A lone tryptophan sat in the helical part of this binding site, which continued across neighbouring strands and loops. The target was a fungal Cupin 2 conserved barrel domain-containing protein, and the binder was an antibody Fv. Every structure and every effect on binding described here came from computation, not experiment.

Target sequence: MLINVSEFTSQSTDDQSSDSSIMSFRNEYEEQVRAWGFGRVVTWSDSPNTHYPPHSHAALTTHLIIEGSMTLWYPQEDDNQKQVYGVGSRIDVDAGRVHEVMIGGSGCTMVIGE

Starting design: VH: QVQLQESGPGLVKPSETLSLTCTVSGFSDGLALDHWVRQAPGKGLEWLGVISPSGRTDYNTPFTSRLTISVDTSKNQFSLKLSSVTAADTAVYYCARLDFNGNLHWGQGTLVTVSS VL: EIVLTQSPDFQSVTPKEKVTITCRASQSVDEVLHWYQQKPDQSPKLLIKHASNLQSGIPSRFSGSGSGTDFTLTINSLEAEDAATYYCQQTLSIRLTFGQGTKLEIK

Backbone model:
């Protein structure tokens, strides 16, 4: 299933996990993505090893990783090398650009802007 | 290019407060997570904590009672205060910035000696 | 807390030999494990990013492998300037952790 900001279904607003350091920085990461000029901003968590087959989005999207890892590549382009991204990484995907994603074995939490 | 430089007194007396400043210069692409790391002579790297531009912090557990990290965005600086120091706090102190490519940029380090 | 444990702590090595250093994580860090070289009085220098990605300007005798919990740094045909301490480090979390270090000396 491809992630689209308009299909946001997160229920994490009341997360009381002891691993709350991620959530303590969440607002600042969301403010940062808004400061970059994205109007729709959501925090999204993917389950371990989730695979997103080749897909695209109608608008420029940004992904700021705040926990975990993901691998992203452009399977239909000549330069189709897989790139691994961890915490702190911003990944921008241009509107219409076909990409493929594999979520790391520990999951991935990111702030997505569109 | 981002450059980080530590500054502060190189000698601190036992029981006093160790105080260091990191000055950041060069291009920066927004929210920066700024870290302090130290290394005692002959020992490994030890993460102390992290601060965001708004001043939110997360500290390594052994230091939560003694460590304060702060930021002054008007001077492009962030700082470290470690209270009640002992000889065990003698170390090279590094500041570092995690950029949005996932790269950690290090300062050159400054030795702080805790001695009478 | 993600604990990184390196092996060996210390190794004395003859030039031209192959060196293998391991890093074991207490939980999976996926592929977001990095290797640094540190020479005396210098800041750590990134060699390998994301387990196997050799950084620009680093000699090809360095390579890395692994994923999950078990990682290896390999130096083929060790040279004298490779005498240093090597650290693994993870970025699965904003709370950084480092391996305890592996010191290499030249015989």
């Amino acid at each position: 299933m491809l992630i689209n900001v308009s299909e946001f279904t997160s229920q994490s607003t009341d997360d009381q996990s002891s691993d709350s350091s991620i959530m303590s920085f969440r607002n600042e990461y969301e403010e940062q993505v808004r400061a970059w000029g994205f109007g729709r901003v959501v925090t999204w968590s993917d389950s371990p090893n989730t695979h997103y087959p080749p897909h695209s989005h109608a608008a420029l999207t940004t992904h700021l990783i705040i926990e975990g890892s993901m691998t992203l590549w452009y399977p239909q382009e000549d330069d189709n090398q897989k790139q691994v991204y961890g915490v702190g990484s911003r990944i921008d995907v241009d509107a219409g650009r076909v990409h493929e994603v594999m979520i790391g074995g520990s999951g991935c939490t990111m702030v997505i802007g569109e | 290019q981002v450059q980080l430089q530590e500054s502060g007194p190189g000698l601190v007396k036992p029981s006093e407060t160790l105080s260091l400043t990191c000055t950041v210069s060069g291009f920066s692409d927004g929210l920066a997570l700024d870290h302090w790391v130290r290394q005692a002579p002959g020992k490994g790297l030890e993460w102390l904590g992290v601060i965001s531009p708004s001043g939110r912090t997360d500290y390594n557990t052994p230091f939560t009672s003694r460590l304060t990290i702060s930021v002054d965005t008007s001077k492009n600086q962030f700082s470290l205060k470690l209270s009640s120091v002992t000889a065990a706090d003698t170390a090279v102190y590094y500041c570092a910035r995690l950029d949005f490519n996932g790269n950690l940029h290090w300062g050159q380090g400054t030795l702080v000696t805790v001695s009478s | 807390e993600i604990v990184l444990t390196q092996s060996p702590d210390f190794q004395s090595v003859t030039p031209k030999e192959k060196v293998t250093i391991t890093c074991r994580a207490s939980q999976s860090v996926d592929e977001v494990l990095h290797w640094y070289q540190q020479k005396p009085d210098q800041s750590p220098k990134l060699l390998i990013k994301h387990a196997s990605n050799l950084q620009s300007g680093i000699p090809s005798r360095f390579s890395g492998s692994g994923s999950g919990t078990d990682f290896t740094l390999t130096i083929n045909s060790l040279e004298a300037e490779d005498a240093a301490t090597y650290y693994c480090q993870q970025t699965l979390s904003i709370r950084l952790t480092f391996g305890q270090g592996t010191k290499l000396e030249i015989k």

Residues are numbered sequentially along each chain, not by an antibody scheme. Binder residues carry the label VH or VL, and unlabelled residues belong to the target.

In the starting model, the first two VH loops lay against the helical residues Phe25, Glu28 and Tyr29, while VH Phe100 rested on Gln32, Trp36, Leu64 and Arg90. VL mainly covered the strands and loops, where VL Asp30 hydrogen-bonded to Ser69, Gly105 and Ser106. This design was the first running best.

## Variant 1: VL Val32Leu

Incorporating VL Val32Leu was predicted to reduce affinity. In CDR-L1, leucine kept valine's contact with Ser69 and added Gly86, but VL His50 lost its hold on Val84 and VL Thr91 its backbone hydrogen bond with Val87. The longer side chain may have nudged VL away from that stretch.

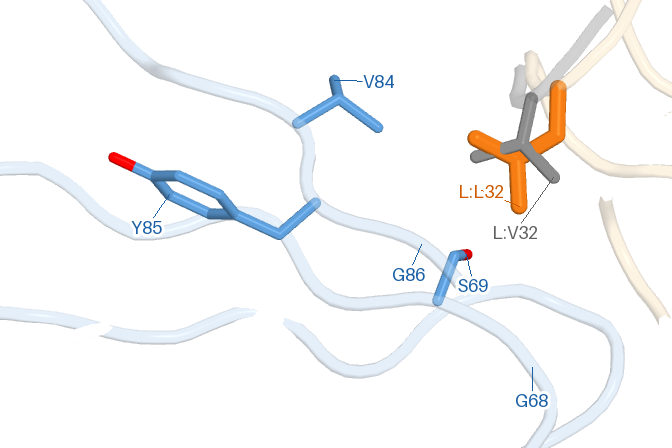
VL Val32Leu beside Ser69 and Gly86, with the old side chain gray, the new one orange and target residues blue. The close-ups each come from a single predicted structure, whose polar contacts are dashed; the text goes by what most predictions agree on, which may be fewer bonds.

## Variant 2: VH Ser52Lys

The prediction for VH Ser52Lys was a binder likely looser than the running best. This CDR-H2 serine had touched Phe25 and hydrogen-bonded to Glu28. Lysine formed a salt bridge with Glu28 but left Phe25, as did VH Asp58, and VH Arg56 let go of Ser24. The charge pair apparently did not repay those losses.

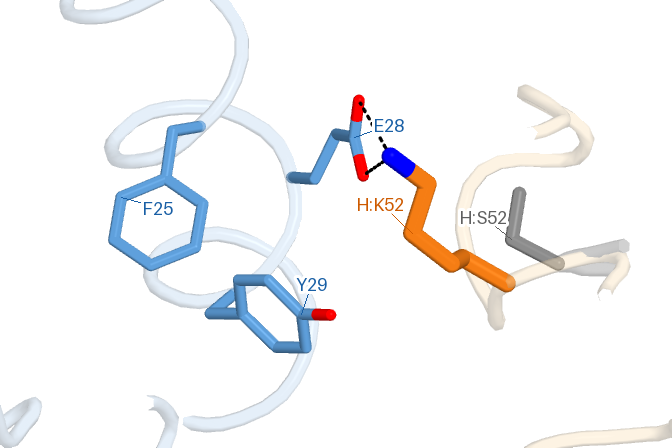
VH Ser52Lys with target Phe25, Glu28 and Tyr29.

## Variant 3: VH Asp99Tyr/VL Asp30Tyr

Next to the running best, VH Asp99Tyr/VL Asp30Tyr was predicted to bind far worse. VH Asp99 in CDR-H3 had only grazed Gly88, whereas VL Asp30 in CDR-L1 had made a cluster of hydrogen bonds that a bulky ring would struggle to reproduce. The variant could not be placed reliably on the target, and neither edit could be blamed alone.

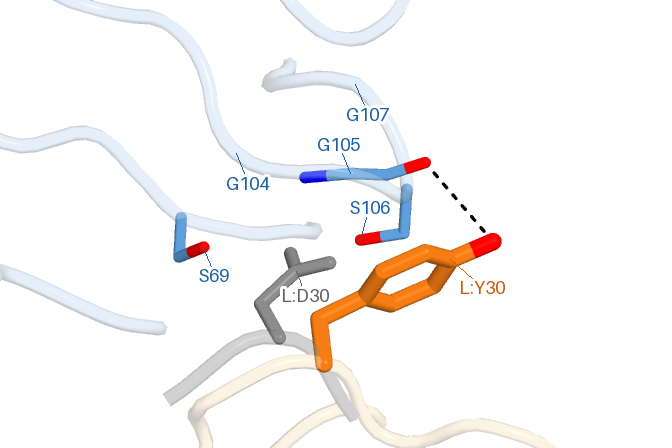
VL Asp30Tyr near target Ser69, Gly105 and Ser106.

## Variant 4: VH Asp29Leu/VL Asp30Gly

Frankly, VH Asp29Leu/VL Asp30Gly looked like a large step backward in the model. VH Asp29 in CDR-H1 had lain at the fringe of Trp36. Glycine at VL 30 removed the carboxylate that had accepted hydrogen bonds from the target, a plausible cost, but with two edits and no dependable structure the cause stayed open.

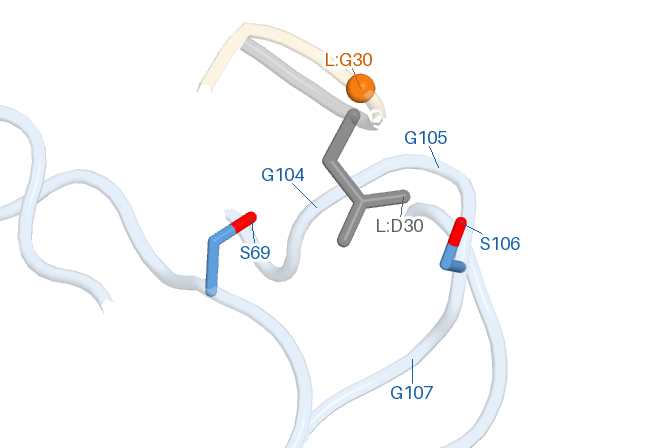
VL Asp30Gly near target Ser69, Gly105 and Ser106.

## Variant 5: VH Gly102Ile

Bearing VH Gly102Ile, the binder was expected to bind much less strongly. This CDR-H3 glycine had skimmed Val87, Gly88 and Ser89. No trustworthy pose emerged with isoleucine, possibly because the loop ran too close to the target to fit a branched side chain.

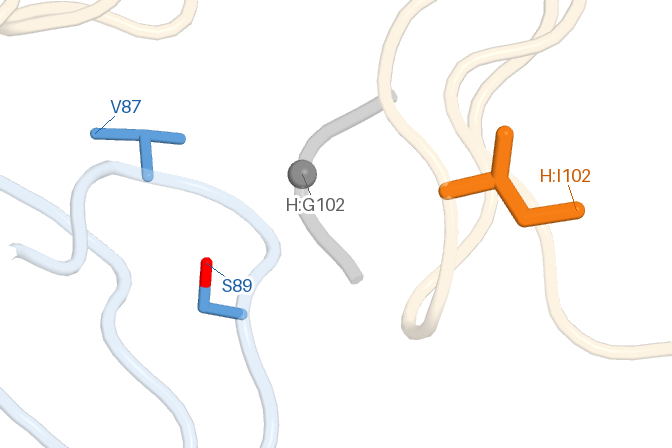
VH Gly102Ile laid onto the earlier design's pose, beside Val87 and Ser89.

## Variant 6: VH Ser52Met/VL Ser93Ala

Incorporating VH Ser52Met/VL Ser93Ala left predicted affinity about the same. Methionine gave up the hydrogen bond to Glu28 but extended its packing to Tyr29, while alanine in CDR-L3 merely brushed Val87. Elsewhere, VL Ile94 gained Tyr29, VH Leu98 lost Val87 and VL Glu31 lost Val84. Gains and losses may have cancelled.

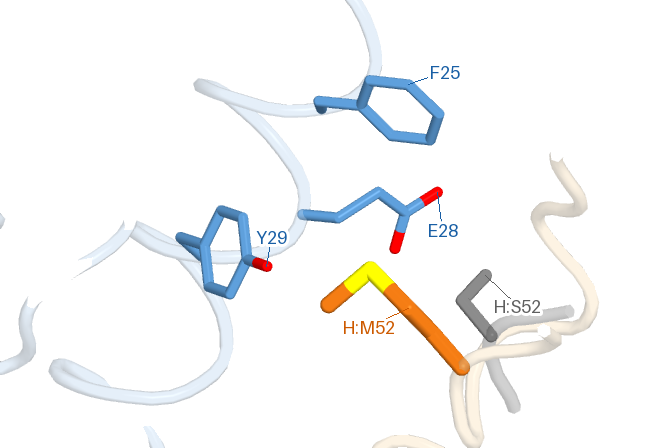
VH Ser52Met with target Phe25, Glu28 and Tyr29.

## Variant 7: VH Ser54His

For VH Ser54His, the computed outcome was a binder likely on par with the running best. Histidine in CDR-H2 still leaned on Glu28 but lost both of serine's hydrogen bonds to it. Such bonds may be worth little when water can replace them. The starting design remained the running best.

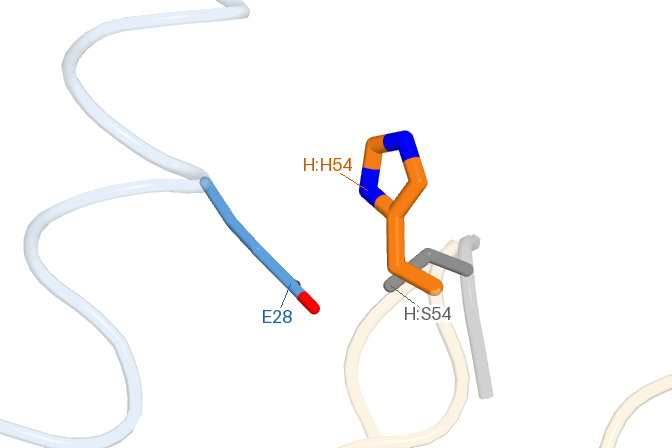
VH Ser54His next to target Glu28.

## Variant 8: VH Ala32Leu

Compared with the running best, VH Ala32Leu bound better in the model. Alanine in CDR-H1 had made no lasting contact. Leucine reached Tyr29 and Leu64, and its backbone hydrogen-bonded to Tyr29. VL Ile94 also gained Ile22, while VH Asp58 lost Phe25. Leucine probably covered a hydrophobic patch between helix and strand that alanine was too short to reach. The edit was carried forward.

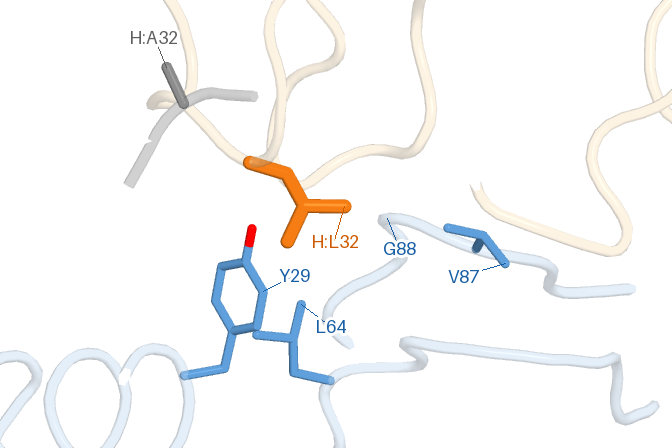
VH Ala32Leu among target Tyr29, Leu64, Val87 and Gly88.

## Variant 9: VH Gly102Leu

VH Gly102Leu looked like a major setback for predicted binding. Where glycine had lightly touched Val87 through Ser89, leucine gave no reliable complex. It branches farther from the backbone than isoleucine, so their shared result suggested that bulk mattered more than the branch point.

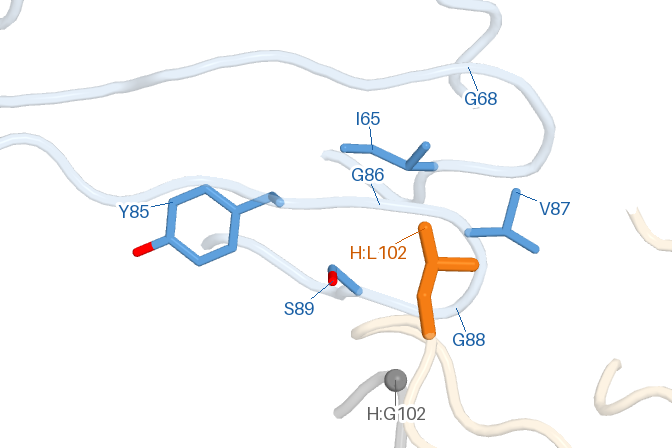
VH Gly102Leu laid onto the earlier design's pose, near Ile65 and Tyr85 through Ser89.

## Variant 10: VH Gly102Leu/VL Val32Leu

Bearing VH Gly102Leu/VL Val32Leu, the binder was predicted to bind far less strongly. The original residues had faced Val87 through Ser89 and Ser69, respectively, and the new contacts could not be established. Each edit had already been unfavourable alone, and combining them brought no rescue.

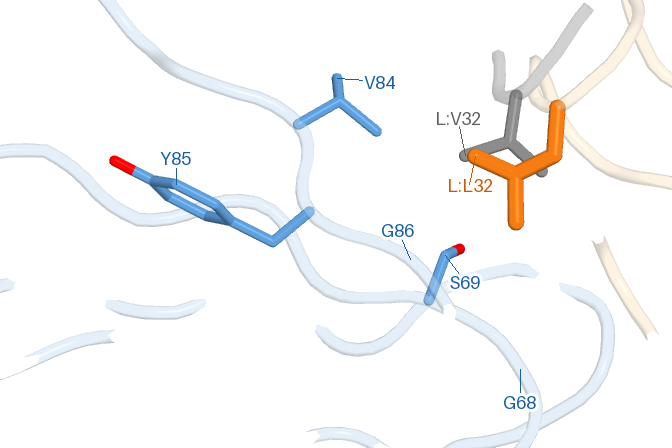
VL Val32Leu beside target Ser69, Val84 and Gly86.

## Variant 11: VH Leu32Phe/VH Asn101Gly

Incorporating VH Leu32Phe/VH Asn101Gly sharply reduced computed affinity. Phenylalanine lost leucine's hold on Tyr29 and Leu64, and neighbouring VH Leu31 engaged Tyr29 and Gln32 instead. VH 101 in CDR-H3 only grazed Gly88 and Ser89 before and after. The ring may have fitted poorly, though a more flexible CDR-H3 could also have contributed.

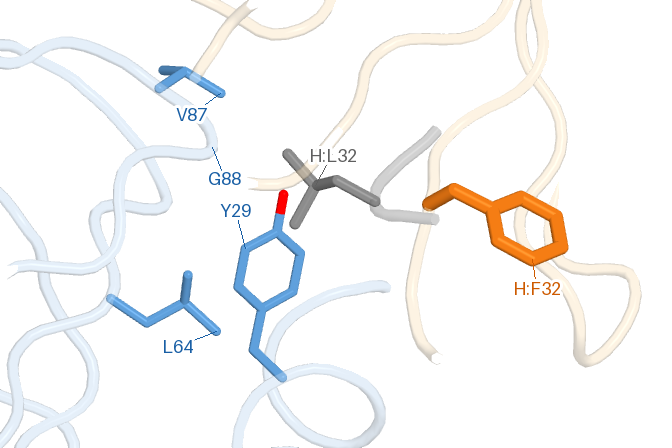
VH Leu32Phe with target Tyr29, Leu64, Val87 and Gly88.

## Variant 12: VL Ser93Gly

The prediction for VL Ser93Gly was a binder likely tighter than the running best. Serine had hardly touched Val87, and glycine stayed similarly peripheral to Glu67 and Val87. VL Asp30 gained packing against Ser106, while VL Val32 lost Ser69. These contacts did not clearly explain the gain. The edit joined VH Ala32Leu in the running best.

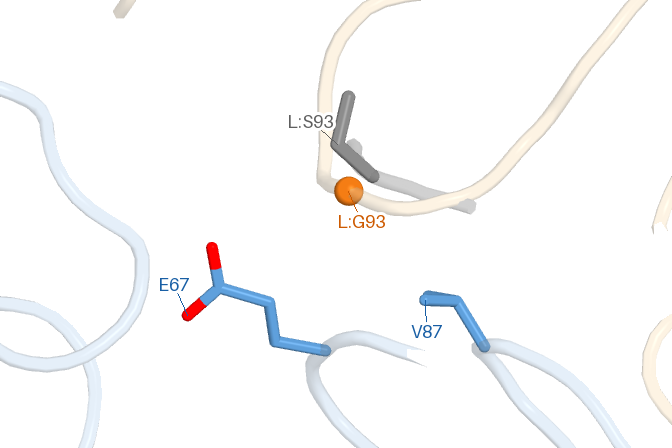
VL Ser93Gly near target Glu67 and Val87.

## Variant 13: VH Leu32His

Next to the running best, VH Leu32His was modelled to bind far worse. Leucine had contacted Tyr29, Leu64, Val87 and Gly88, and histidine held none of them steadily. VH Leu31 again engaged the helix, and VH Phe100 lost Gln32. This single edit strengthened the inference that the patch preferred an aliphatic side chain to a flat ring.

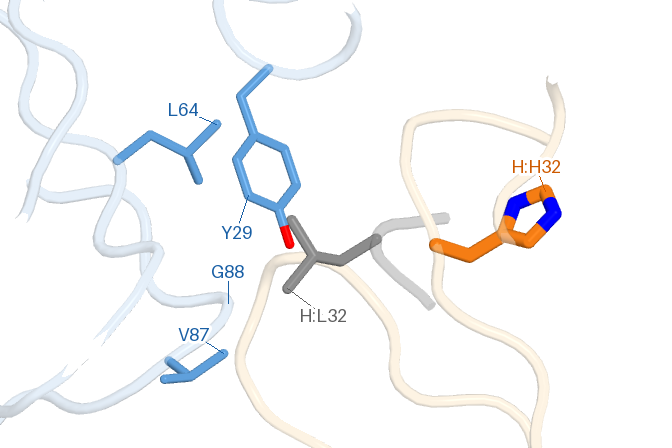
VH Leu32His with target Tyr29, Leu64, Val87 and Gly88.

## Variant 14: VH Leu31Gly/VH Ser54Lys

VH Leu31Gly/VH Ser54Lys looked like an improvement in predicted binding. Lysine lost serine's side-chain hydrogen bond to Glu28, kept the backbone bond and packing, and added a salt bridge with Glu31. VH 31 had no stable contact before or after, and VH Leu98 gained Gly88. A long cationic side chain plausibly suited this acidic helix face, although neither edit was tested alone. Both were carried forward.

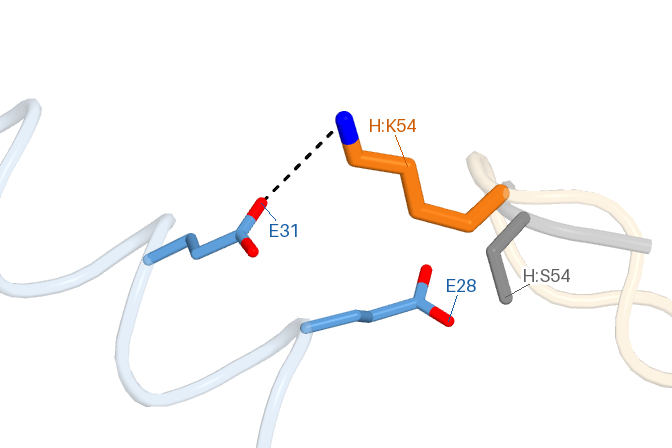
VH Ser54Lys beside target Glu28 and Glu31.

## Variant 15: VH Gly102Ala/VL His50Leu

Bearing VH Gly102Ala/VL His50Leu, the binder was expected to bind with roughly unchanged strength. Alanine settled against Gly88 and Ser89, and both it and VH Asn101 made backbone hydrogen bonds with Gly88, which VH Leu32 and VH Leu98 no longer touched. In CDR-L2, leucine still met Val84 but lost histidine's hydrogen bond there and its contact with Tyr85. The changes may have offset each other, and neither was kept.

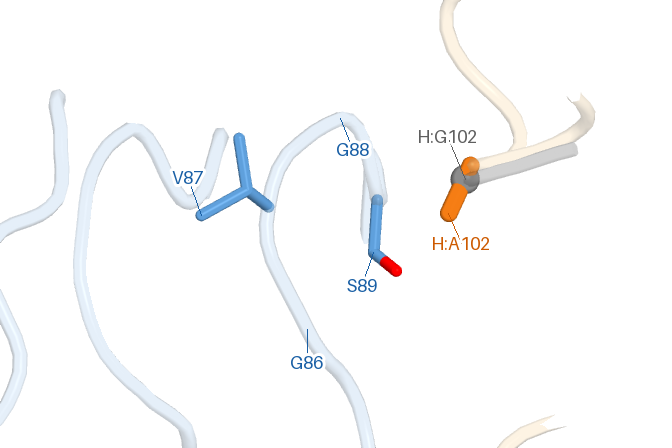
VH Gly102Ala alongside target Gly86 through Ser89.

## Variant 16: VL Gly93Phe

Incorporating VL Gly93Phe did not appreciably alter predicted affinity. Glycine had only brushed Val87, whereas the ring lay against Glu67, and VL Asp30 lost its packing on Ser106. Since phenylalanine matched glycine, small size alone was unlikely to explain the earlier gain here.

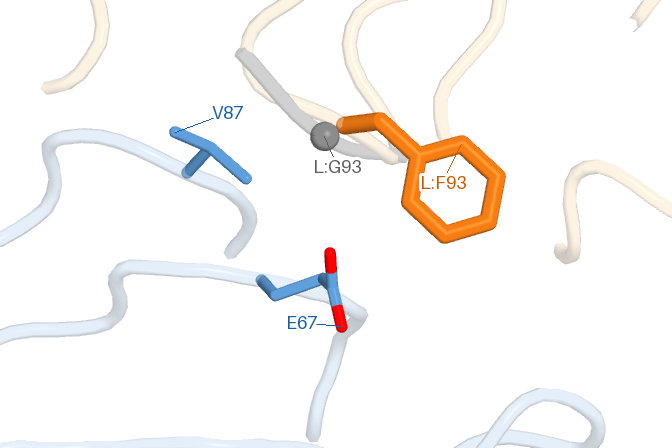
VL Gly93Phe near target Glu67 and Val87.

## Variant 17: VH Gly102Ala/VL Asp30Ser

For VH Gly102Ala/VL Asp30Ser, the model suggested a binder on par with the running best. Serine lost aspartate's hydrogen bonds to Ser69, Gly105 and Ser106. Alanine again met Gly88 and Ser89, and VH Asn101 bonded to Gly88 as VH Leu98 left it. Either alanine compensated, or the aspartate mattered less than its contacts implied.

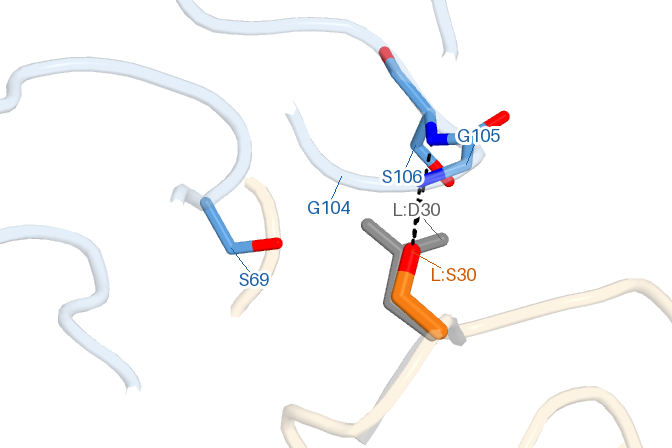
VL Asp30Ser near target Ser69 and Gly104 through Ser106.

## Variant 18: VH Ser52Asn

Next to the running best, VH Ser52Asn was predicted to bind about equally well. Like serine, asparagine touched Phe25 and hydrogen-bonded to Glu28, so one compact polar residue seemed to stand in for another. VH Arg56 gained Glu28, while VH Lys54 lost its backbone bond there and VL Asp30 its packing on Ser106. Serine was retained.

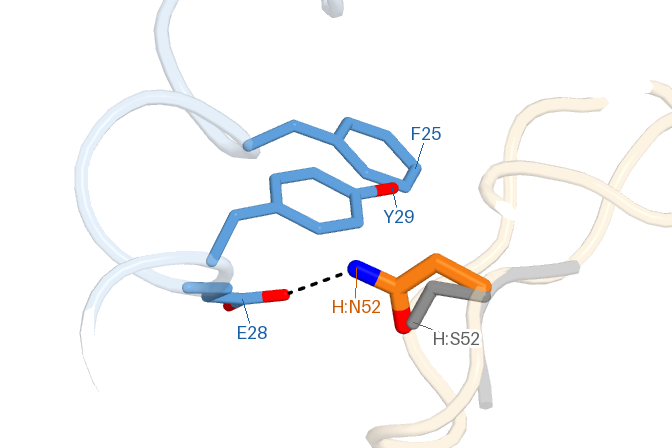
VH Ser52Asn with target Phe25, Glu28 and Tyr29.

## The final design

The overall best was variant 14, which carried VH Leu31Gly/VH Ala32Leu/VH Ser54Lys/VL Ser93Gly. It was predicted to bind far better than the start, with a confidently modelled interface.

Final design: VH: QVQLQESGPGLVKPSETLSLTCTVSGFSDGGLLDHWVRQAPGKGLEWLGVISPKGRTDYNTPFTSRLTISVDTSKNQFSLKLSSVTAADTAVYYCARLDFNGNLHWGQGTLVTVSS VL: EIVLTQSPDFQSVTPKEKVTITCRASQSVDEVLHWYQQKPDQSPKLLIKHASNLQSGIPSRFSGSGSGTDFTLTINSLEAEDAATYYCQQTLGIRLTFGQGTKLEIK

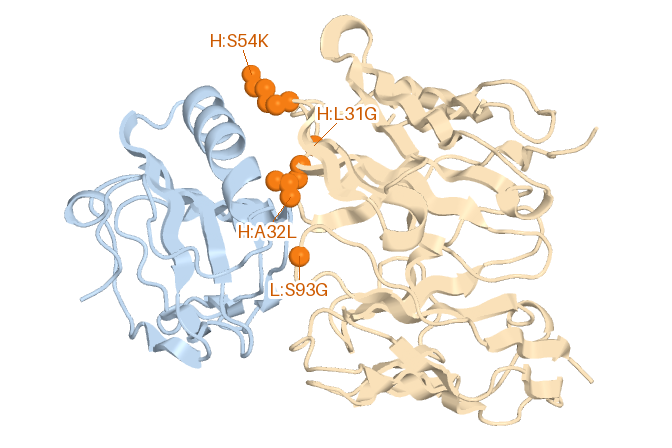
The final complex, with the target pale blue, the binder pale orange and side chains that differ from the start as orange spheres.

On the helical side, the predictions favoured leucine at VH 32, spanning Tyr29 and Leu64. At VH 52 they accepted uncharged residues that kept contact with Phe25, and at VH 54 they favoured a lysine reaching Glu31, at least alongside glycine at VH 31. VH Phe100 supplied an aromatic ring against Trp36 and Leu64, and VH Leu33, VH Arg56 and VL Ile94 surrounded Phe25, though these four were never varied.

Along the strands and loops, the modelled interface rested on packing by VH Leu98 and hydrogen bonds from VL Asp30, VL His50 and the backbone of VL Leu92. The aspartate and histidine were replaced without loss only alongside VH Gly102Ala. At VL 93, glycine was preferred to serine, and phenylalanine did about as well as glycine.

The predictions argued against rings at VH 32, lysine at VH 52, leucine at VL 32 and bulky side chains at VH 102, where glycine or alanine fitted. They favoured added hydrophobic reach between helix and strand, and small residues where the binder already ran close to the target's backbone.